# An antibody Fv against DNA damage-inducible protein I

The target was DNA damage-inducible protein I (DinI), a small bacterial protein that modulates RecA during the SOS response. The site comprised two neighbouring loops, the adjoining strands and one face of a helix.

Target sequence: MRIEVSIAKTTALPSGALEALNNELSRRIDQQFPAKPSQVTVRFATANNLSVIGGLKEDKDRISEILQETWESADDWFIHDVP

Starting Fv: VH: EVQLVESGGGLVQPGGSLRLSCAASGFTFKDFHMNWVRQAPGKGLEWVGEIENEEISYTTHYAESVKGRFTISRDDSKNSLYLQMNSLKTEDTAVYYCARTGQEFDPKKGKLVYNEPWGQGTTVTVSS VL: DIVMTQTPLSLSVTPGQPASISCKSSQSLVDSDGITLLNWVLQKPGQSPQRLIYEVSNRVSGVPDRFSGSGSGTDFTLKISRVEAEDVGVYYCMQNLDGYTFGQGTKLEIK

Modelled complex:
């Protein structure tokens, strides 16, 4: 499976945040899909988007949930600067 | 809490130069994409340009009407945004706003949300 | 630059009645991922502009559901199902595919 995540380039993120998200998503997807090879790419673009290539529709739905869960647990893997 | 305060506006003659500043507080300035927007008297909003954060190498983009004359810069150590305006024209007369645009992570909602504060503006008048 | 054209430029509405604002872009606002980058922004009297709608039809958090956006390609519409006194101000359509471009604005007034 090939997972492509686009983050709107105007999104406020600390330096290194895309790499951290990419690593954490890869880890969680490998855990949830141990029998399926996967490649995760996180990049800036004009809008937020999720694309899943080479999987079932059910796989895309589950990967979308994993992405949401990853954002919801951002303080586990993601350094936040305090204002 | 979040504040954006523009300064440096004034009266200048055509062909002159002016430098605007925007002081930011109450948020992690270095993480945000920043913009200048202007509003001429009795007119609508006009985007002037943008400067992105360090993650996107501080890339700038300008409206065609100001390209080559205006330069946007930032100093993340001072939480400051700048607009250098050269070769000013009478049509550059406007209130200039510093604006934070884009989404930020909301830990309560677990998702990206829009929170886009603007400053109160600084007035530039270009007149002979 | 992408040109954004709004109609009407002024709208006077009785409270409780619907309002509709049209916006046309000089070119398609669809990005390489198929996302249409059309927004609606409101500047209330004495306030900073605020985004109401992004990606044609998505309401920003806290925006009442009486606001709805629609359209595709180059033709877009903002609708207010029942105008309230707090809705007065200037409405802009805005593209963010290539830089930012605002429409001329539509002033909404209560009559």
């Amino acid at each position: 499976m090939r997972i492509e995540v686009s983050i709107a380039k105007t999104t406020a993120l600390p330096s290194g945040a895309l790499e951290a998200l990419n690593n954490e998503l890869s880890r969680r997807i490998d855990q949830q899909f141990p029998a399926k090879p996967s490649q995760v790419t996180v990049r800036f673009a004009t809008a937020n988007n999720l694309s899943v290539i080479g999987g079932l529709k059910e796989d895309k739905d589950r990967i979308s949930e994993i992405l949401q869960e990853t954002w919801e647990s951002a303080d586990d893997w993601f350094i936040h600067d305090v204002p | 809490e979040v504040q954006l305060v523009e300064s440096g506006g004034g009266l200048v003659q055509p062909g002159g130069s002016l430098r605007l500043s925007c002081a930011a507080s109450g948020f992690t300035f270095k993480d945000f994409h920043m913009n200048w927007v202007r509003q001429a008297p009795g007119k609508g909003l006009e985007w002037v340009g943008e400067i992105e954060n360090e993650e996107i190498s501080y890339t700038t983009h300008y409206a065609e009407s100001v390209k080559g004359r205006f330069t946007i810069s930032r100093d993340d150590s001072k939480n400051s945004l700048y607009l250098q305006m050269n070769s000013l024209k009478t049509e550059d007369t406007a209130v200039y706003y510093c604006a934070r645009t884009g989404q930020e992570f909301d830990p309560k909602k677990g998702k990206l949300v829009y929170n886009e504060p603007w400053g109160q503006g600084t007035t530039v008048t270009v007149s002979s | 630059d992408i040109v954004m054209t709004q109609t009407p430029l002024s709208l006077s509405v009785t409270p409780g009645q619907p309002a509709s604002i049209s916006c046309k872009s000089s070119q398609s606002l669809v990005d390489s991922d198929g996302i249409t980058l059309l927004n609606w922004v409101l500047q209330k009297p004495g306030q900073s502009p605020q985004r109401l709608i992004y990606e044609v039809s998505n309401r920003v958090s806290g925006v009442p559901d009486r606001f709805s956006g629609s359209g595709s390609g180059t033709d877009f519409t903002l609708k207010i199902s029942r105008v309230e006194a707090e809705d007065v101000g200037v409405y802009y359509c805005m593209q963010n595919l290539d830089g930012y471009t605002f429409g001329q604005g539509t002033k909404l007034e209560i009559k």

Every structure here was predicted and every binding outcome inferred from those models, with nothing measured. Binder residues are marked HC or LC for heavy or light chain, and numbering is sequential along each chain. Each mutant was built on, and compared with, the best design so far, the incumbent.

## The heavy chain along the target's first loop

The first mutant combined HC Thr28Asn with HC Gln103Gly. HC Thr28, in CDR-H1, had no lasting contact, whereas HC Gln103, in CDR-H3, paired backbones with target Ala12 and hydrogen-bonded to target Asn48. The mutant was predicted to bind far less avidly than the incumbent, still the starting Fv. It could not be placed reliably on the target. Glycine may have loosened the loop and cost the side-chain bond, though neither swap was tested alone.

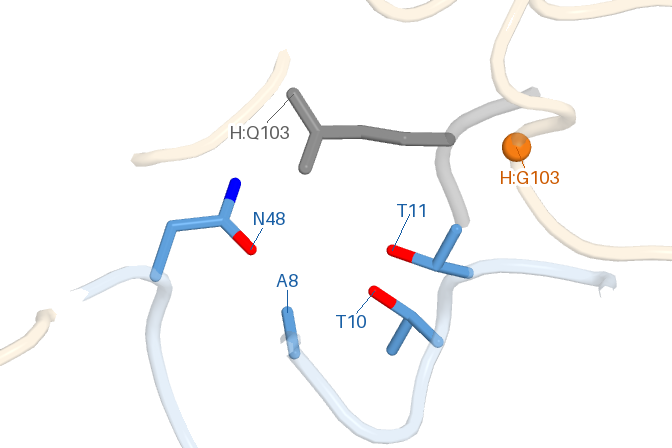
HC Gln103Gly near target Thr10, Thr11 and Asn48, with the old side chain gray, the new residue orange and the target's residues blue. Throughout, dashed lines are the polar contacts of just the one model drawn; the text goes by what most predictions agree on, which may be fewer bonds.

HC Gln103Leu changed only that glutamine, the partner of target Ala12 and Asn48. Carrying it, the Fv was probably a weaker binder than the incumbent, by prediction. No dependable pose emerged. Leucine keeps the backbone groups and much of the bulk, so I suspect the amide was what mattered.

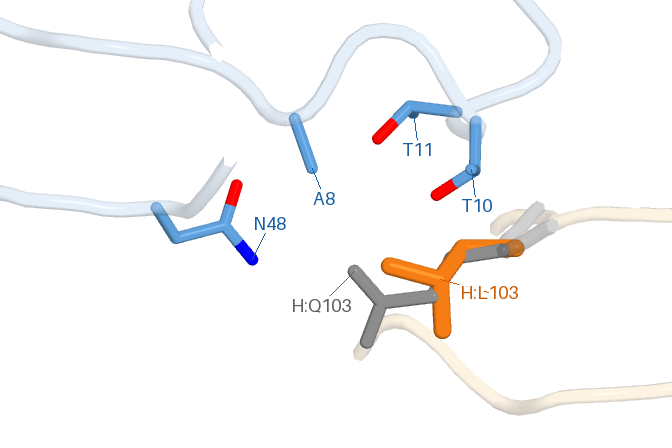
HC Gln103Leu beside target Ala8, Thr10, Thr11 and Asn48.

HC Asp31Asn altered a CDR-H1 residue that shared a backbone hydrogen bond with target Leu13 and lay against both it and Pro14. The modelled complex appeared less stable than the incumbent's. Its geometry was uncertain, and the old contacts did not explain the cost of so conservative a swap.

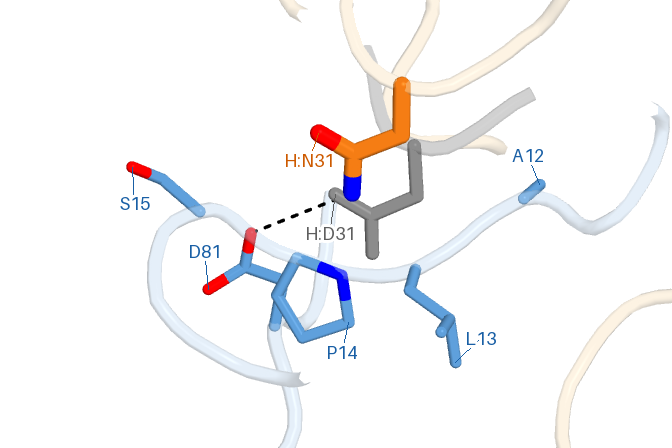
HC Asp31Asn with target Ala12, Leu13, Pro14 and Asp81.

HC Ile56Asp came together with HC Glu104Ile. The isoleucine, in CDR-H2, had rested on target Lys9 and Phe44, while the CDR-H3 glutamate grazed target Ala12. With both swaps, affinity was expected to fall steeply. The models settled on no clear arrangement. A carboxylate against a phenyl ring would be costly to desolvate, but either swap could have contributed.

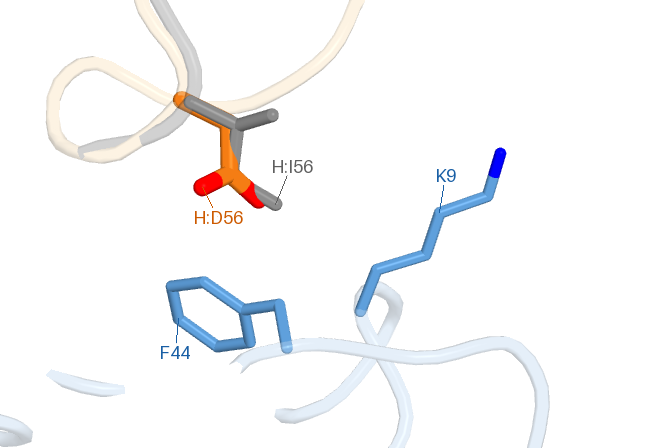
HC Ile56Asp near target Lys9 and Phe44, with the mutant laid onto the earlier design's pose.

HC His33Phe replaced a CDR-H1 histidine that leaned on target Thr10. Under this swap, predicted binding was far better, and the mutant became the incumbent. The phenylalanine covered both target Lys9 and Thr10. Nearby, HC Asp31 shifted its packing from target Leu13 and Pro14 to Ala12, and HC Glu55 no longer lay against target Ser15. A less polar ring probably suited the lysine's methylenes and the threonine's methyl group.

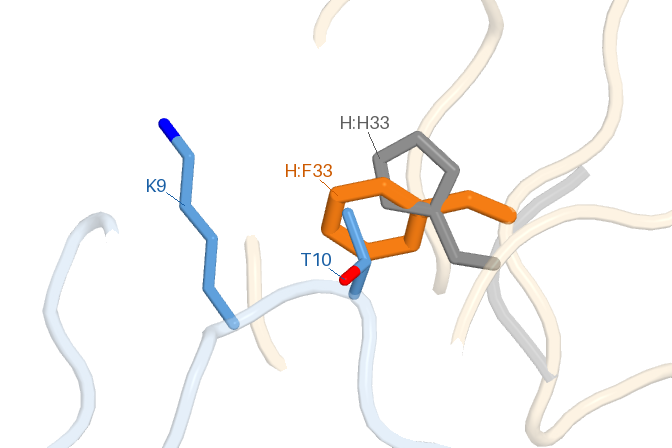
HC His33Phe against target Lys9 and Thr10.

HC Asp31Tyr revisited the aspartate, now resting on target Ala12. This mutant was predicted to bind about as well as the incumbent and was not kept. Tyrosine spread over target Ala12, Leu13, Pro14 and Asp81, hydrogen-bonding to the last. The added contacts brought no evident gain, and the negative charge seemed dispensable, at least in this background.

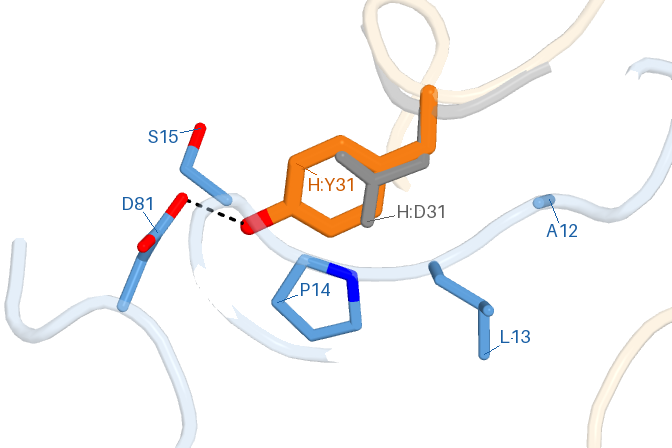
HC Asp31Tyr alongside target Ala12, Leu13, Pro14 and Asp81.

HC Phe33Glu exchanged the ring over target Lys9 and Thr10 for an acid. Carrying it, the Fv was modelled as a far weaker binder. Glutamate touched only target Thr10, HC Asp31 left target Ala12, and HC Glu52 lost its salt bridge to target Lys9. An acid near a lysine can look attractive, but this lysine already had a partner and apparently favored nonpolar cover from this position.

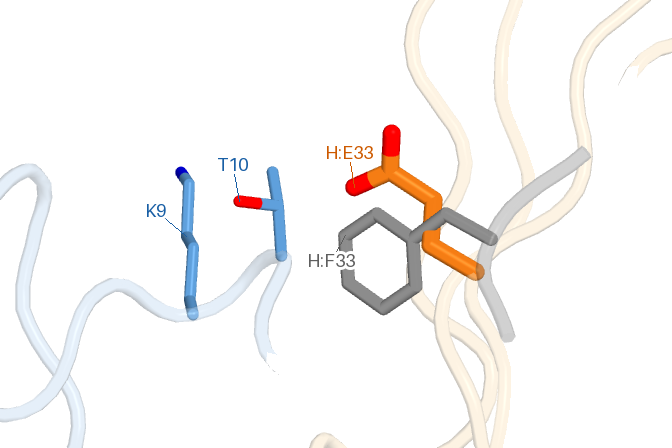
HC Phe33Glu next to target Lys9 and Thr10.

## CDR-H3 between loop and helix

HC Gln103Asp returned to the glutamine, which lay against target Thr11 while keeping its bonds to Ala12 and Asn48. The computed complex appeared far less stable than the incumbent's. There was no trustworthy pose to inspect. Taken with the glycine and leucine mutants, this suggested a need for glutamine's reach and neutral amide together.

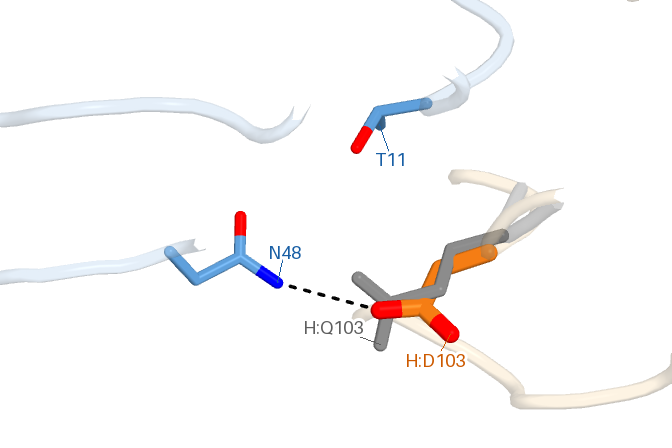
HC Gln103Asp with target Thr11 and Asn48.

HC Gly110Asn added a side chain where CDR-H3 skimmed the target helix at Gln68, Trp71 and Glu72. Affinity was predicted to fall. The asparagine pressed against target Glu72, so the loop may have needed glycine's small size or backbone freedom to sit comfortably.

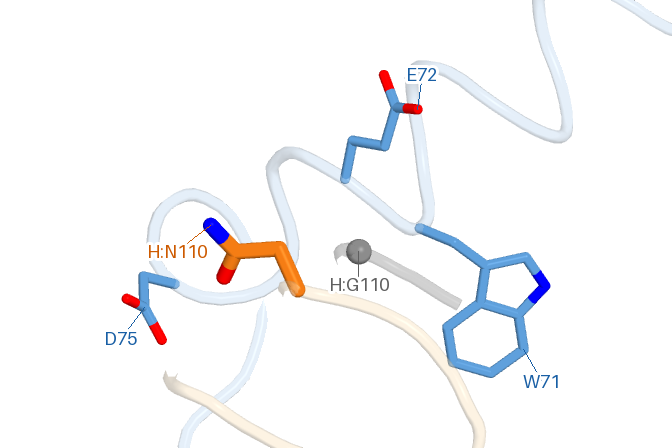
HC Gly110Asn facing target Trp71, Glu72 and Asp75.

## The light chain and the helical flank

LC Asp31Tyr, in CDR-L1, was paired with LC Asn96Asp, in CDR-L3. The old aspartate had brushed Thr46 and Ala47 in the target's second loop, and the asparagine had just reached Thr46. Under these swaps, predicted binding was better, and both passed into the incumbent. LC Tyr31 settled on target Thr46 and Ala47, LC Asp96 made no persistent contact, and LC Asp33 lost its salt bridge to target Arg43. A broad ring over two small residues could explain the gain, but no mutant separated the swaps.

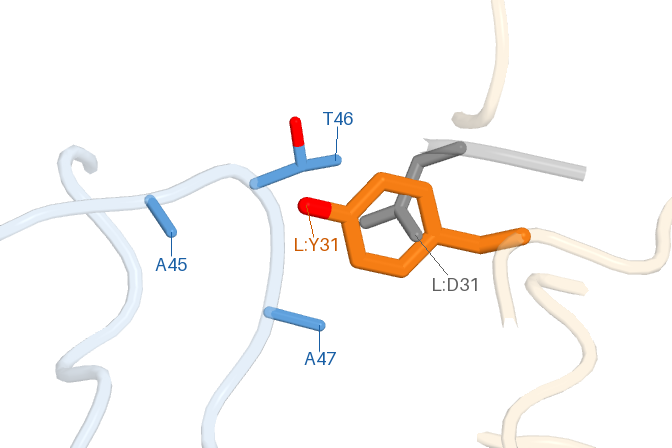
LC Asp31Tyr beside target Ala45, Thr46 and Ala47.

HC Gly110Glu again replaced the glycine, then in glancing contact with target Trp71 and Glu72. The mutant was expected to bind far less avidly than the incumbent. Glutamate lay against target Glu72 and close to Asp75. Charge repulsion probably compounded the cost of a side chain already seen with asparagine.

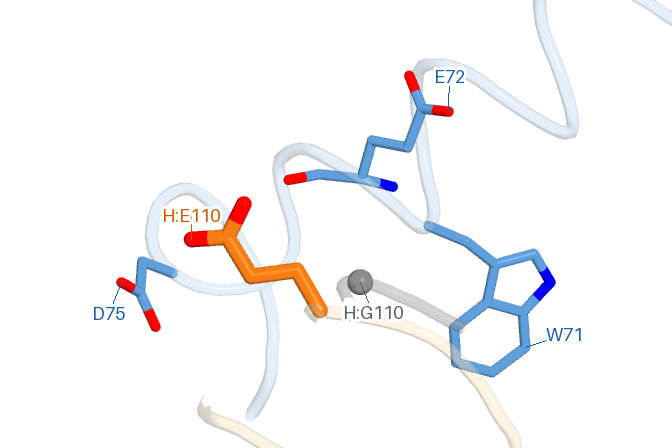
HC Gly110Glu opposite target Trp71, Glu72 and Asp75.

HC Pro107His was combined with LC Ile35Asn. The CDR-H3 proline had no regular partner, while the CDR-L1 isoleucine sat on target Ala47 and Asn49. Carrying both, the Fv was predicted to be a far weaker binder. Yet the histidine hydrogen-bonded to target Asp75, the asparagine bonded to the backbone of target Asn48, and LC Asp33 gained contact with target Asn49. Such bonds compete with water and may not have repaid the loss of nonpolar packing, proline's rigidity, or both.

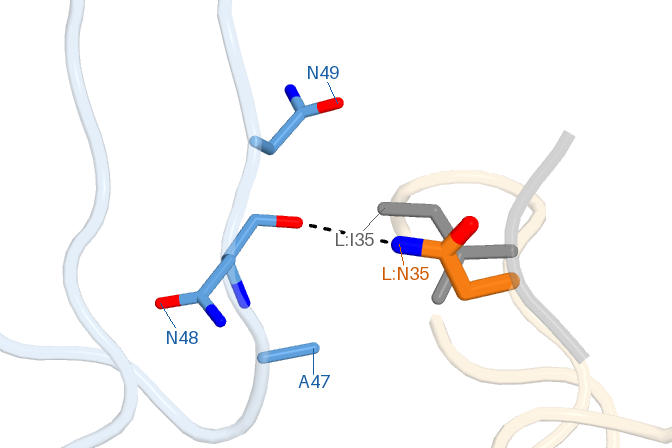
LC Ile35Asn near target Ala47, Asn48 and Asn49.

## Around target Phe44 and Trp71

HC Ile56Phe changed an isoleucine that by then only grazed target Phe44. The modelled complex appeared more stable, and this mutant became the incumbent. The new ring contacted both target Lys9 and Phe44. A larger nonpolar side chain probably filled the space better, which would also fit the poor showing of the double mutant with aspartate here.

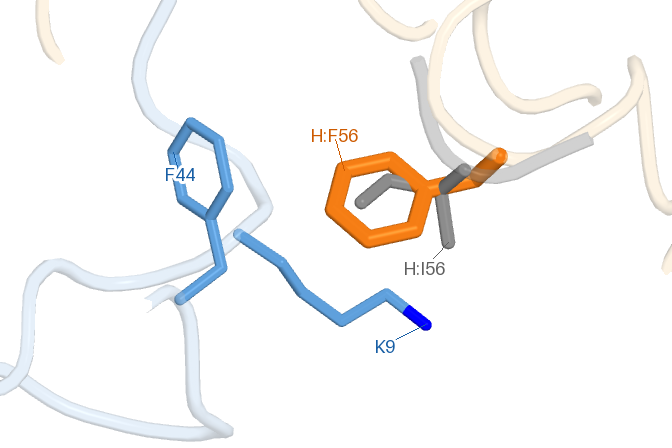
HC Ile56Phe with target Lys9 and Phe44.

HC Leu112Val shortened a CDR-H3 residue that bridged target Thr11 and Trp71. With valine there, affinity was expected to drop sharply. Valine kept target Thr11 but missed Trp71, and HC Glu55 came off target Phe44. HC Gln103 gained contact with target Thr11, and HC Gly110 a backbone bond to target Glu72, without making up the difference. Leucine's reach to the indole seemed to matter.

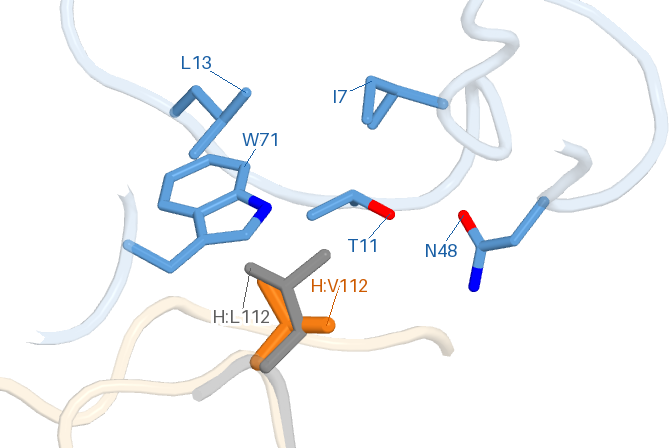
HC Leu112Val among target Ile7, Thr11, Leu13, Asn48 and Trp71.

## Around target Thr10 and Thr46

LC Tyr100Asn replaced a CDR-L3 ring that scarcely reached target Thr10. Under this swap, predicted binding was essentially unaffected, and the incumbent stayed. Asparagine made no consistent contact, suggesting that the tyrosine had contributed little.

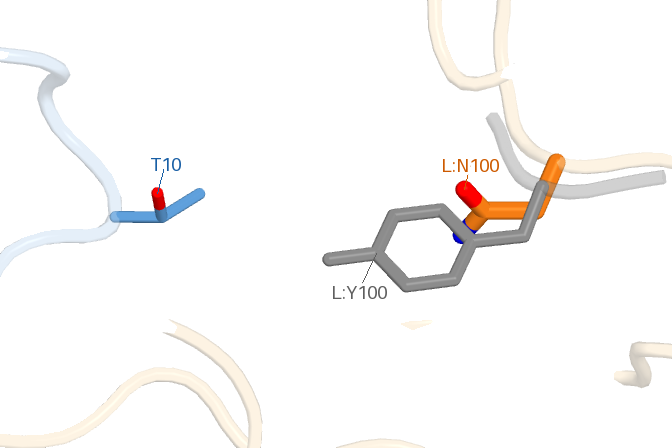
LC Tyr100Asn near target Thr10.

HC Gly102Glu came with LC Tyr31Val. The CDR-H3 glycine had lightly touched target Thr10, while the tyrosine covered target Thr46 and Ala47 and hydrogen-bonded to the backbone of the former. The mutant was predicted to bind far less avidly than the incumbent. Its placement was too uncertain to read contacts. Glutamate may have crowded the first loop, or valine may have left the second uncovered, and the two effects could not be separated.

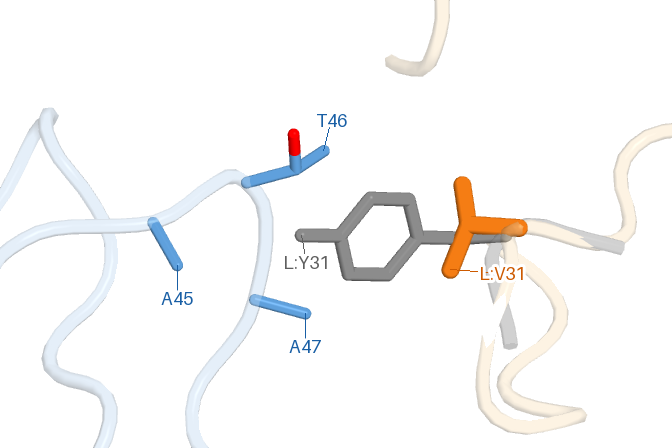
LC Tyr31Val with target Ala45, Thr46 and Ala47.

## The whole interface

The best design was the HC Ile56Phe mutant, which also carried HC His33Phe, LC Asp31Tyr and LC Asn96Asp. It was predicted to bind far better than the starting Fv, with a confidently modelled interface.

Final Fv: VH: EVQLVESGGGLVQPGGSLRLSCAASGFTFKDFFMNWVRQAPGKGLEWVGEIENEEFSYTTHYAESVKGRFTISRDDSKNSLYLQMNSLKTEDTAVYYCARTGQEFDPKKGKLVYNEPWGQGTTVTVSS VL: DIVMTQTPLSLSVTPGQPASISCKSSQSLVYSDGITLLNWVLQKPGQSPQRLIYEVSNRVSGVPDRFSGSGSGTDFTLKISRVEAEDVGVYYCMQDLDGYTFGQGTKLEIK

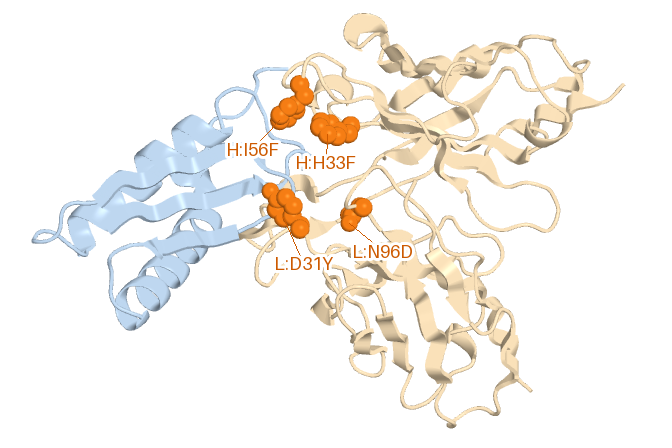
The final complex, with the target pale blue, the binder pale orange and the side chains that differ from the start as orange spheres.

The predictions favored nonpolar cover over much of the site. That meant phenylalanines at HC 33 and HC 56 over target Lys9, Thr10 and Phe44, with HC Glu52 pairing the lysine's charge. On the helix, HC Phe105 and HC Leu112 met target Trp71, and the leucine's length appeared important. Over target Thr46, Ala47 and Asn49, the favored residues were LC Tyr31 and LC Ile35, though that evidence came from paired swaps. The main polar anchor was HC Gln103, bonded to target Ala12 and Asn48, and no replacement tried there matched it.

The models disfavored an acid at HC 33, a shorter side chain at HC 112, and either side chain tried at HC 110, especially the acid facing target Glu72 and Asp75. LC 100 tolerated asparagine, and HC 31 tolerated tyrosine although asparagine had fared worse. Extra hydrogen bonds alone were a poor guide to predicted affinity, whereas every mutant that improved it included an aromatic ring that extended an existing contact.